How can a small protein grip a surface where aromatic rings and prolines lie among charges of both signs? The target, a bacterial PadR N-terminal domain-containing transcription regulator, poses this problem across a site built from helices, strands and loops. A binder has to cover the nonpolar patches without stranding the polar groups beside them. All structures and binding outcomes here come from computation, and none has been measured.

The target sequence: MKIENTKAQMRKGVLEYCILSILKDGEAYTSDILKTLKDAKMLVVEGTIYPLLTRLKNAGLLSYRWEESSSGPPRKYYELTETGRLFLKELNSTWSDLQKAVNIVTTTTPKK

The starting design, a 94-residue minibinder: GRREHRRVLAYLERELERGSESLVRAMARLVQRYLGDEGGAPRRFLRAARYFDADELLDALQYFMEKNPDASAEEVFAKLLAALERAARARARQ

In silico complex, binder last:
């Protein structure tokens, strides 16, 4: 469906920013990240987060470590890298500017 | 090896985009492919998997791949199945 593809692209553009922002105050399990995004209605299909997490890790913006357990499977903790923190700072500014620009464009009637 | 492991993870991540049940079924198919039907491996996997969320299953698989980067997929899935069964028994006691 064409509209659902467009909706997905719109959300995908900000999902990486949301993931980085979730991690700004500390480590989080994969399940915590998923829950936050689902509760905010930013994630419709859970599986779509895994390629994003992988891309962010490969770009050096986040890292993870394993928490082992004798009573359960190992769990993955994510955290921002120092590069990721600097990148998030820039994204906060970019997001603010984007919100303003989109609002101007979508509420202004072009006459020309 | 690492290339095979990455291909398997990418496949399963794509199946998870279709839902948690699709992921579990895909993992059971891989268990059957790599371990065969001997000892009821796919059924043992399905029984253990009921105790875990999809993200837990993927994380566990990735863990064993990272700890055994040169291992075959067969070896990785054998380790995964054993570990999931042990963890499922621990959760069943709670």
């Amino acid at each position: 469906m064409k509209i659902e593809n467009t909706k997905a692209q719109m959300r995908k553009g900000v999902l990486e920013y949301c993931i980085l922002s979730i991690l700004k105050d500390g480590e989080a399990y994969t399940s915590d990240i998923l829950k936050t995004l689902k509760d905010a209605k930013m994630l419709v299909v859970e599986g779509t987060i895994y390629p994003l997490l992988t891309r962010l890790k490969n770009a050096g913006l986040l890292s993870y470590r394993w928490e082992e357990s004798s009573s359960g499977p190992p769990r993955k903790y994510y955290e921002l890298t120092e590069t990721g923190r600097l990148f998030l700072k820039e994204l906060n500014s970019t997001w603010s500017d984007l919100q303003k620009a989109v609002n101007i464009v979508t509420t202004t009637t072009p006459k020309k | 090896g690492r290339r095979e492991h990455r291909r398997v993870l990418a496949y399963l991540e794509r199946e998870l985009e279709r839902g948690s049940e699709s992921l579990v079924r895909a993992m059971a198919r891989l268990v059957q492919r790599y371990l065969g039907d001997e000892g009821g491996a796919p059924r043992r996997f399905l029984r253990a998997a009921r105790y875990f969320d999809a993200d837990e299953l993927l994380d566990a698989l990735q863990y064993f791949m990272e700890k055994n980067p040169d291992a075959s997929a067969e070896e990785v899935f054998a380790k995964l199945l054993a570990a999931l069964e042990r963890a499922a028994r621990a959760r069943a006691r709670q």

Each design is made from, and compared with, the best one so far, called the reference. Replacements are always in the binder, and target residues are marked as such.

## Positions 2 and 90

What does Arg2→Glu/Ala90→Arg do to affinity for the target? It leaves predicted affinity about the same, so the start remains the reference. In helix 5, Ala90 rests against target Ser71, whereas Arg90 hydrogen-bonds to the backbone of target Ser70. Position 2 makes no lasting contact. Binder Asp55 and Glu56 gain salt bridges to target Arg75, while Tyr63 stops packing against target Glu68, an exchange with no evident net benefit.

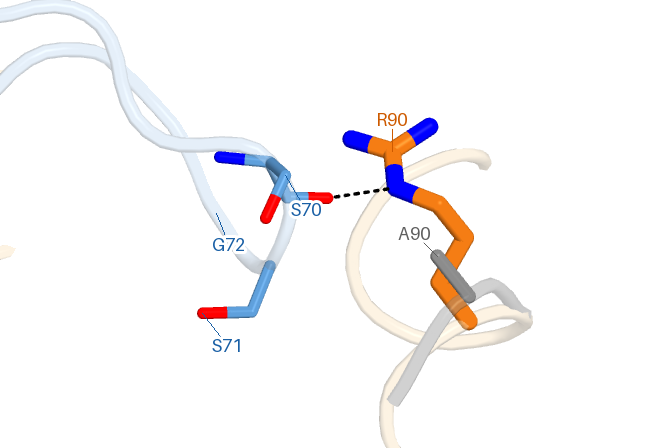
Ala90→Arg beside target Ser70, Ser71 and Gly72, with the old side chain gray, the new one orange and the target residues blue. The close-ups each come from a single predicted structure, whose polar contacts are dashed; the description keeps to bonds found in a majority of the models.

## Positions 20 and 86

Does binding rise after Ser20→His/Arg86→Gln? No, it is predicted to stay flat, and neither replacement is kept. Ser20 only grazes target Glu46, as Arg86 does target Ser70, and their successors have no consistent partner. Such marginal contacts probably contribute little.

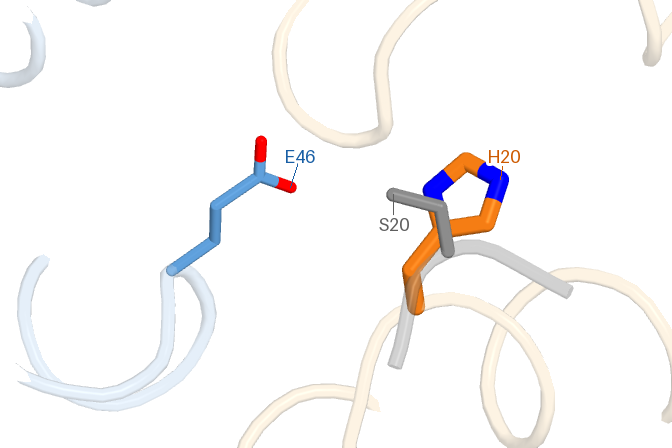
Ser20→His near target Glu46.

## Position 77

Should Phe77→Leu be considered a gain-of-binding variant? No, it is modelled as neutral, and the reference stands. Neither side chain engages the target from this position in helix 5.

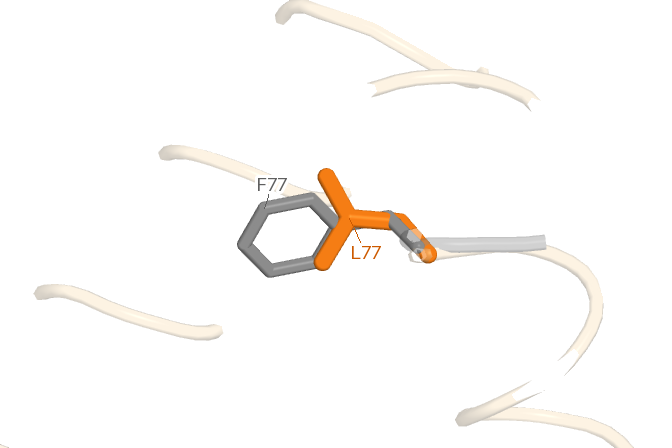
Phe77→Leu, with no target residue near enough to show.

## Positions 15 and 62

Would Glu15→Ala/Gln62→Glu make a stronger or a weaker candidate? Neither; its computed binding seems equivalent, and it is set aside. Position 15 is outside the interface. In helix 4, Gln62 hydrogen-bonds to target Tyr64 and Lys76 and lies against target Trp66. The similarly shaped Glu62 keeps these partners and forms a salt bridge with the lysine. Binder Asp59 loses its own bridge to that lysine, so the charge pairing may simply have moved.

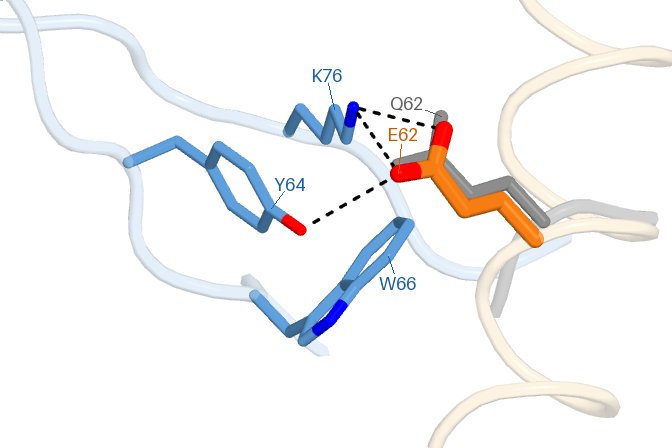
Gln62→Glu with target Tyr64, Trp66 and Lys76.

## Positions 62 and 87

What does Gln62→Ile/Ala87→Thr do to affinity? It reduces predicted affinity, and the reference is unchanged. The complex cannot be modelled reliably, so any explanation is an inference. Isoleucine cannot make the hydrogen bonds that Gln62 offers target Tyr64 and Lys76, and threonine adds bulk where Ala87 meets target Gly72. Either could be responsible.

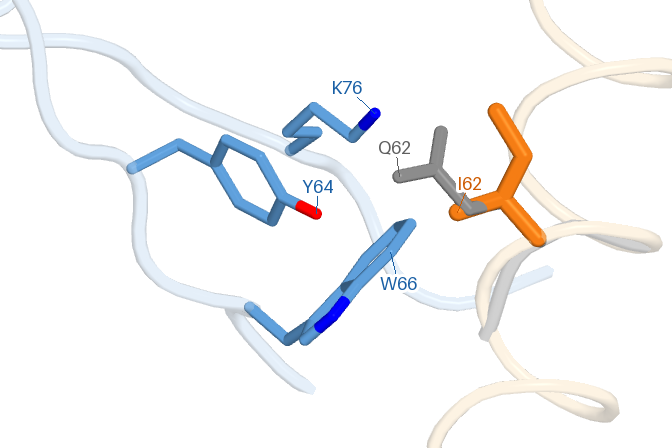
Gln62→Ile with target Tyr64, Trp66 and Lys76.

## Positions 17 and 59

Does binding rise after Glu17→Ser/Asp59→Leu? No, modelled binding stays level, and the pair is not retained. In helix 1, position 17 shifts from target Gly47 and Thr48 to target Val45. Leu59 gives up the salt bridge to target Lys76 but stays against target Trp66 and reaches target Tyr50. Nonpolar contact with these rings may offset the lost charge pair.

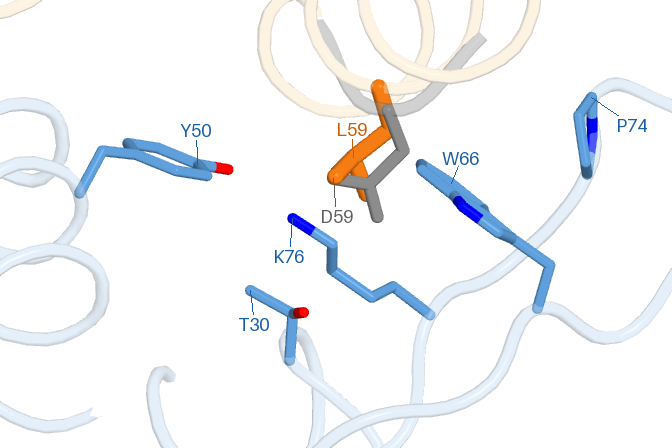
Asp59→Leu among target Thr30, Tyr50, Trp66, Pro74 and Lys76.

## Positions 39, 52 and 62

Is Gly39→Glu/Phe52→Tyr/Gln62→Glu a gain-of-binding variant? No, its predicted effect is neutral, and the reference holds. Loop position 39 has no regular target partner, and either ring at 52 sits against target Pro73. Glu62 again gains a salt bridge to target Lys76 as Asp59 loses one.

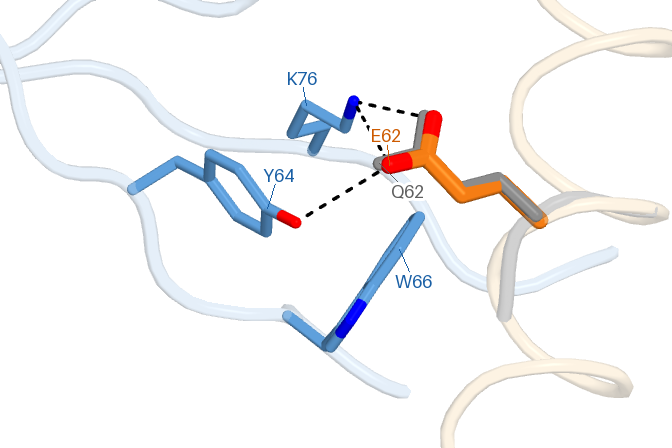
Gln62→Glu beside target Tyr64, Trp66 and Lys76.

## Positions 59, 60 and 66

Would Asp59→Leu/Ala60→Glu/Glu66→Ala be a stronger or a weaker candidate? Much weaker, the prediction suggests, and it is dropped. No dependable binding arrangement emerges. Leu59 is tolerated in an earlier design, which points toward the other replacements or the combination. Alanine cannot reproduce the hydrogen bonds from Glu66 to target Tyr64 and Trp66, and Glu60 puts a larger, charged group where alanine just brushes target Pro73.

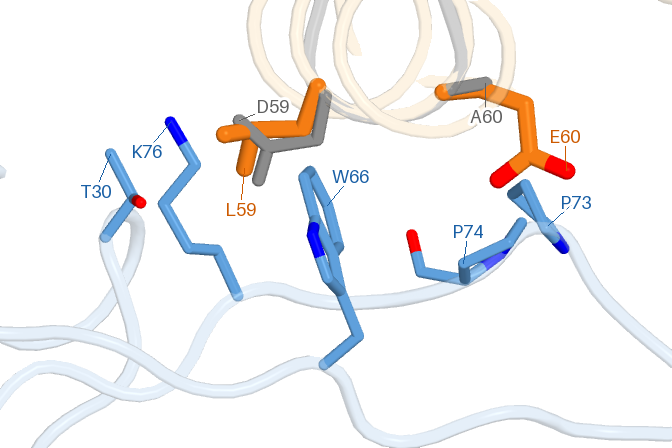
Asp59→Leu/Ala60→Glu laid onto the reference's pose, with target Thr30, Trp66, Pro73, Pro74 and Lys76.

## Positions 59 and 62

What does Asp59→Glu/Gln62→Arg do to affinity? It sharply reduces expected affinity, so the reference stays. Both original residues interact with target Lys76 and Trp66, but the new design cannot be placed with any certainty. Arginine would bring a positive charge near the lysine, and the longer acid at 59 may fit less well. Their effects are not separated here.

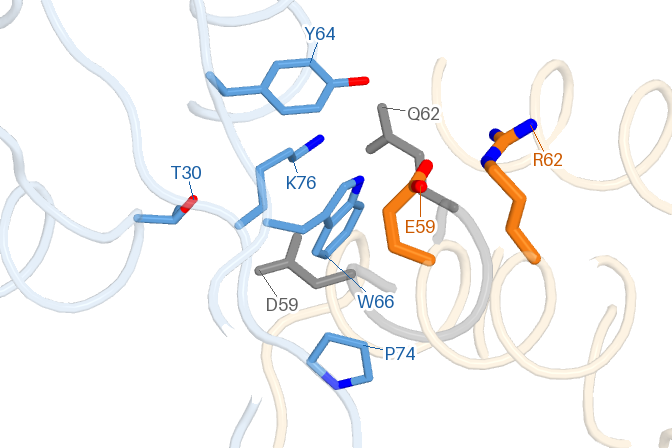
Asp59→Glu/Gln62→Arg with target Thr30, Tyr64, Trp66, Pro74 and Lys76.

## Position 73

Does binding rise after Ala73→Ile? No, computed binding is essentially unchanged, and alanine stays. Neither residue holds a target contact from this part of helix 5, so the added nonpolar bulk presumably offers the interface nothing.

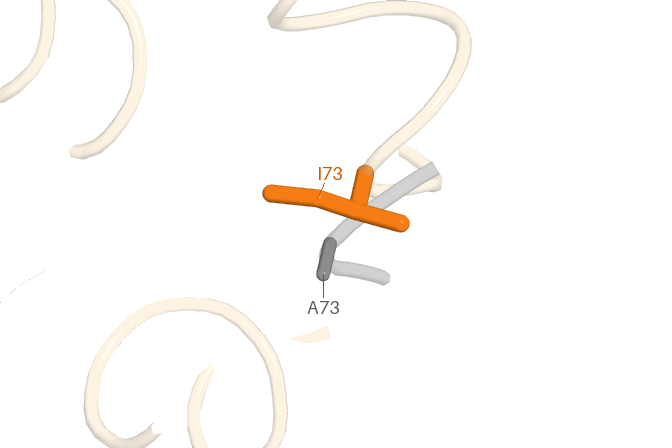
Ala73→Ile, with no target residue within drawing distance.

## Position 55

Should Asp55→His count as a gain-of-binding variant? Yes, it gains predicted binding and becomes the reference. Asp55, in helix 4, touches target Leu34. His55 also lies against target Thr30 and Ser31 and makes a backbone hydrogen bond with target Glu46. As the only replacement, it earns the credit. Its ring probably covers this helical patch better than a short carboxylate, and removing a negative charge near target Glu46 may help.

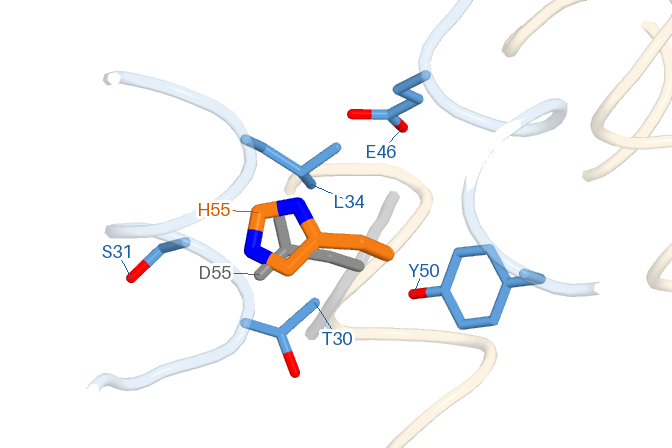
Asp55→His among target Thr30, Ser31, Leu34, Glu46 and Tyr50.

## Positions 70 and 83

Would Asp70→Gly/Ala83→Asn give a stronger or a weaker candidate? Stronger, by prediction, and both replacements join His55 in the new reference. Loop position 70 stays out of the interface. Unlike alanine, Asn83 skims target Gly72, Pro73 and Pro74, while binder His55 adds a backbone hydrogen bond with target Tyr50. These small changes do not clearly explain the gain.

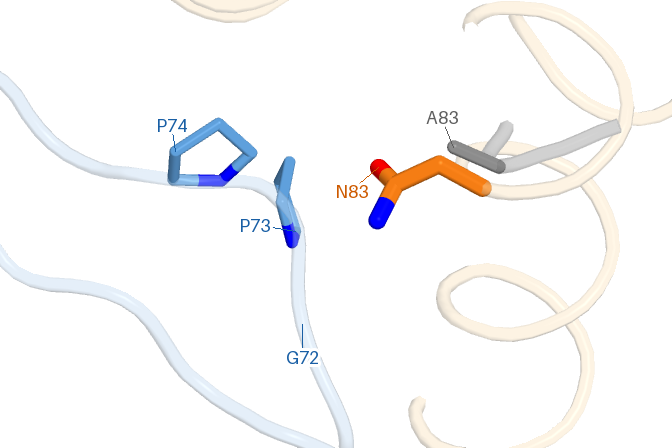
Ala83→Asn beside target Gly72, Pro73 and Pro74.

## Positions 63 and 66

How does Tyr63→Arg/Glu66→Lys affect affinity? It greatly lowers modelled affinity and is discarded. In the reference, Tyr63 nestles against target Trp66, Glu68 and Pro74 and hydrogen-bonds to that glutamate, while Glu66 bonds to target Tyr64 and Trp66. The variant has no trustworthy placement. Losing an aromatic ring and a hydrogen-bond acceptor together plausibly dismantles this patch.

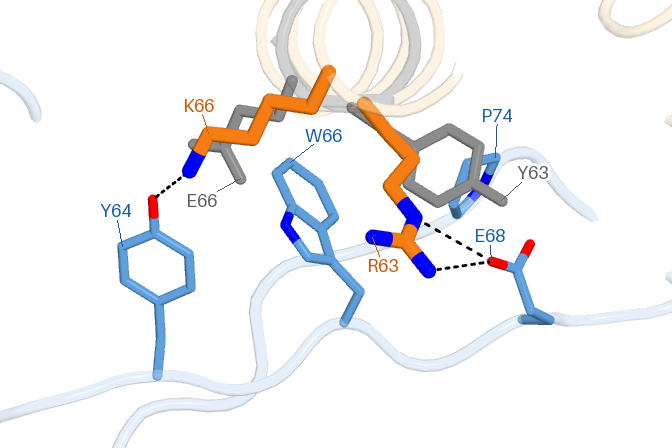
Tyr63→Arg/Glu66→Lys with target Tyr64, Trp66, Glu68 and Pro74.

## Positions 62 and 66

Does binding rise after Gln62→Tyr/Glu66→Phe? No, it is predicted to fall steeply, and the reference stands. Both new rings meet target Trp66, and Tyr62 also reaches target Tyr50. However, the hydrogen bonds from these positions to target Tyr64, Trp66 and Lys76 vanish, as does the salt bridge of binder Asp59. Aromatic packing apparently cannot substitute for this polar network.

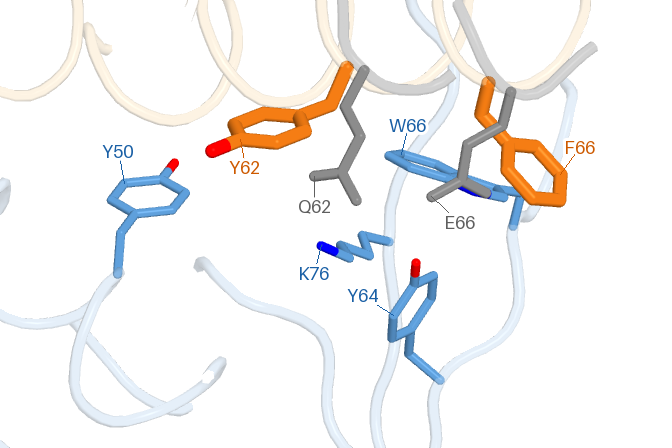
Gln62→Tyr/Glu66→Phe with target Tyr50, Tyr64, Trp66 and Lys76.

## Positions 13 and 66

Is Glu13→His/Glu66→Tyr a gain-of-binding variant? No, it loses computed binding and is not kept. His13 lies against target Tyr50, as Glu13 does. Tyr66 still touches target Trp66 but lacks the glutamate's hydrogen bonds to that residue and to target Tyr64. Binder His55 and Asp59 also lose hydrogen bonds with target Tyr50. Position 66 is the likelier cause, though it is not tested alone.

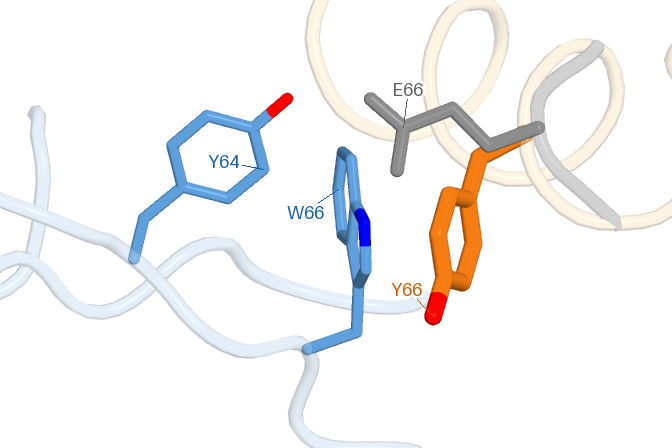
Glu66→Tyr beside target Tyr64 and Trp66.

## Positions 17 and 53

Would Glu17→Leu/Asp53→Arg be a stronger or a weaker candidate? Stronger, it seems from the model, and it becomes the reference. Position 17 trades contact with target Gly47 for target Pro51, a suitable nonpolar partner for leucine. In a binder loop, Asp53 has no stable contact, whereas Arg53 forms a salt bridge with target Glu46. Binder Ala54 and His55 also gain hydrogen bonds to that glutamate, although His55 leaves target Leu34. Better charge matching is a plausible reason, but either replacement may contribute.

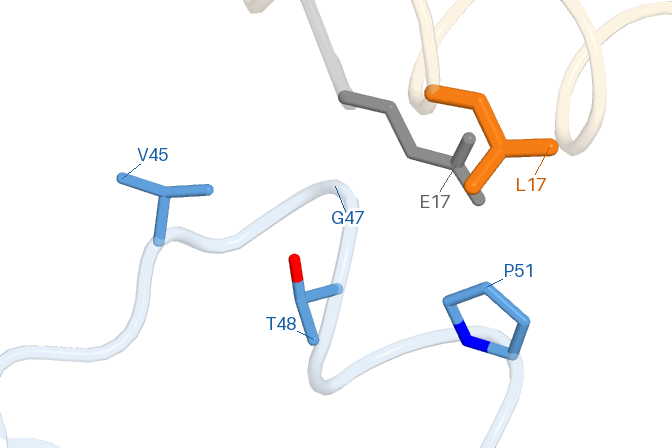
Glu17→Leu with target Val45, Gly47, Thr48 and Pro51.

## Positions 16, 62 and 83

What does Leu16→Tyr/Gln62→Asp/Asn83→Met do to affinity? It raises predicted affinity, and all three replacements are carried forward. Tyr16 preserves the leucine's packing against target Glu46, Gly47 and Tyr50 and adds a hydrogen bond to that glutamate. Asp62 stays against target Trp66 and exchanges the glutamine's hydrogen bonds for a salt bridge to target Lys76. Met83 settles onto target Pro73, which asparagine only grazes.

Together these changes seem to outweigh the costs: binder Leu17 loses touch with target Pro51, and Arg53 comes near the like charge of target Lys38. No single replacement can be credited.

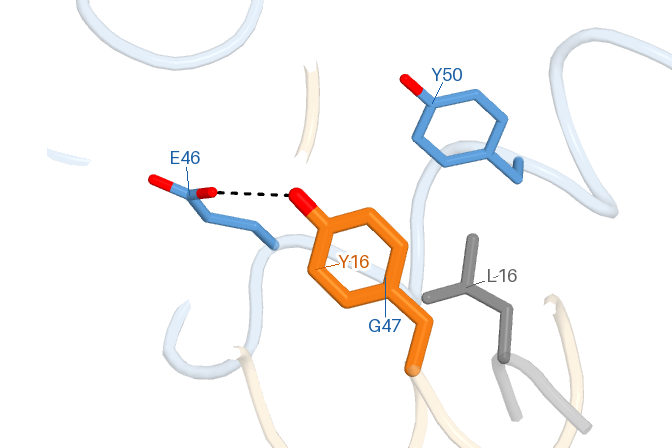
Leu16→Tyr with target Glu46, Gly47 and Tyr50.

## The overall picture

Which design comes out best? The one carrying Leu16→Tyr/Glu17→Leu/Asp53→Arg/Asp55→His/Gln62→Asp/Asp70→Gly/Ala83→Met, which is predicted to bind far better than the start.

Its sequence: GRREHRRVLAYLEREYLRGSESLVRAMARLVQRYLGDEGGAPRRFLRAARYFRAHELLDALDYFMEKNPGASAEEVFAKLLAMLERAARARARQ

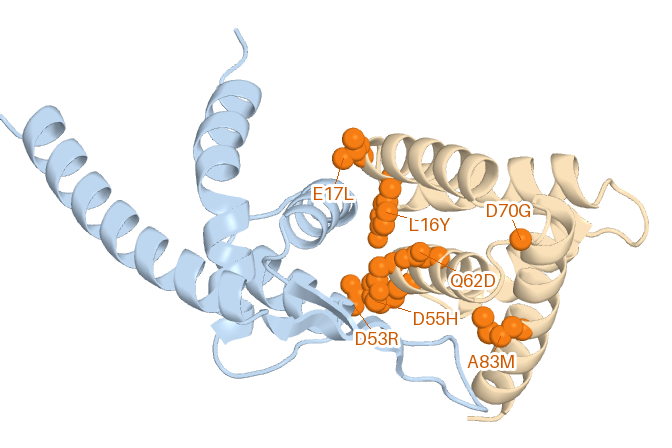
The whole final complex, with the target pale blue, the binder pale orange and the side chains that differ from the start as orange spheres.

What does this target want from a binder? The predictions favor an interface centered on helix 4. Facing the target's strands, they favor glutamate at 66 to hydrogen-bond with target Tyr64 and Trp66, and an amide or acid at 62 beside target Lys76. Tyrosine at 63 supplies both packing and a hydrogen bond, while position 59 appears to accept aspartate or leucine. Histidine at 55, against target Thr30, Ser31 and Leu34, is the only predicted gain traced to a single replacement.

Around that core, the favored designs offer target Glu46 a hydrogen-bonding ring at 16 and a positive charge at 53, and they cover target Pro73 with largely nonpolar side chains at 52 and 83. The predictions argue against giving up binder Glu66, or placing isoleucine, tyrosine or arginine at 62, although these lessons all come from combined replacements. The aromatic residues on the target's strands seem to need partners for their polar groups as well as cover for their rings.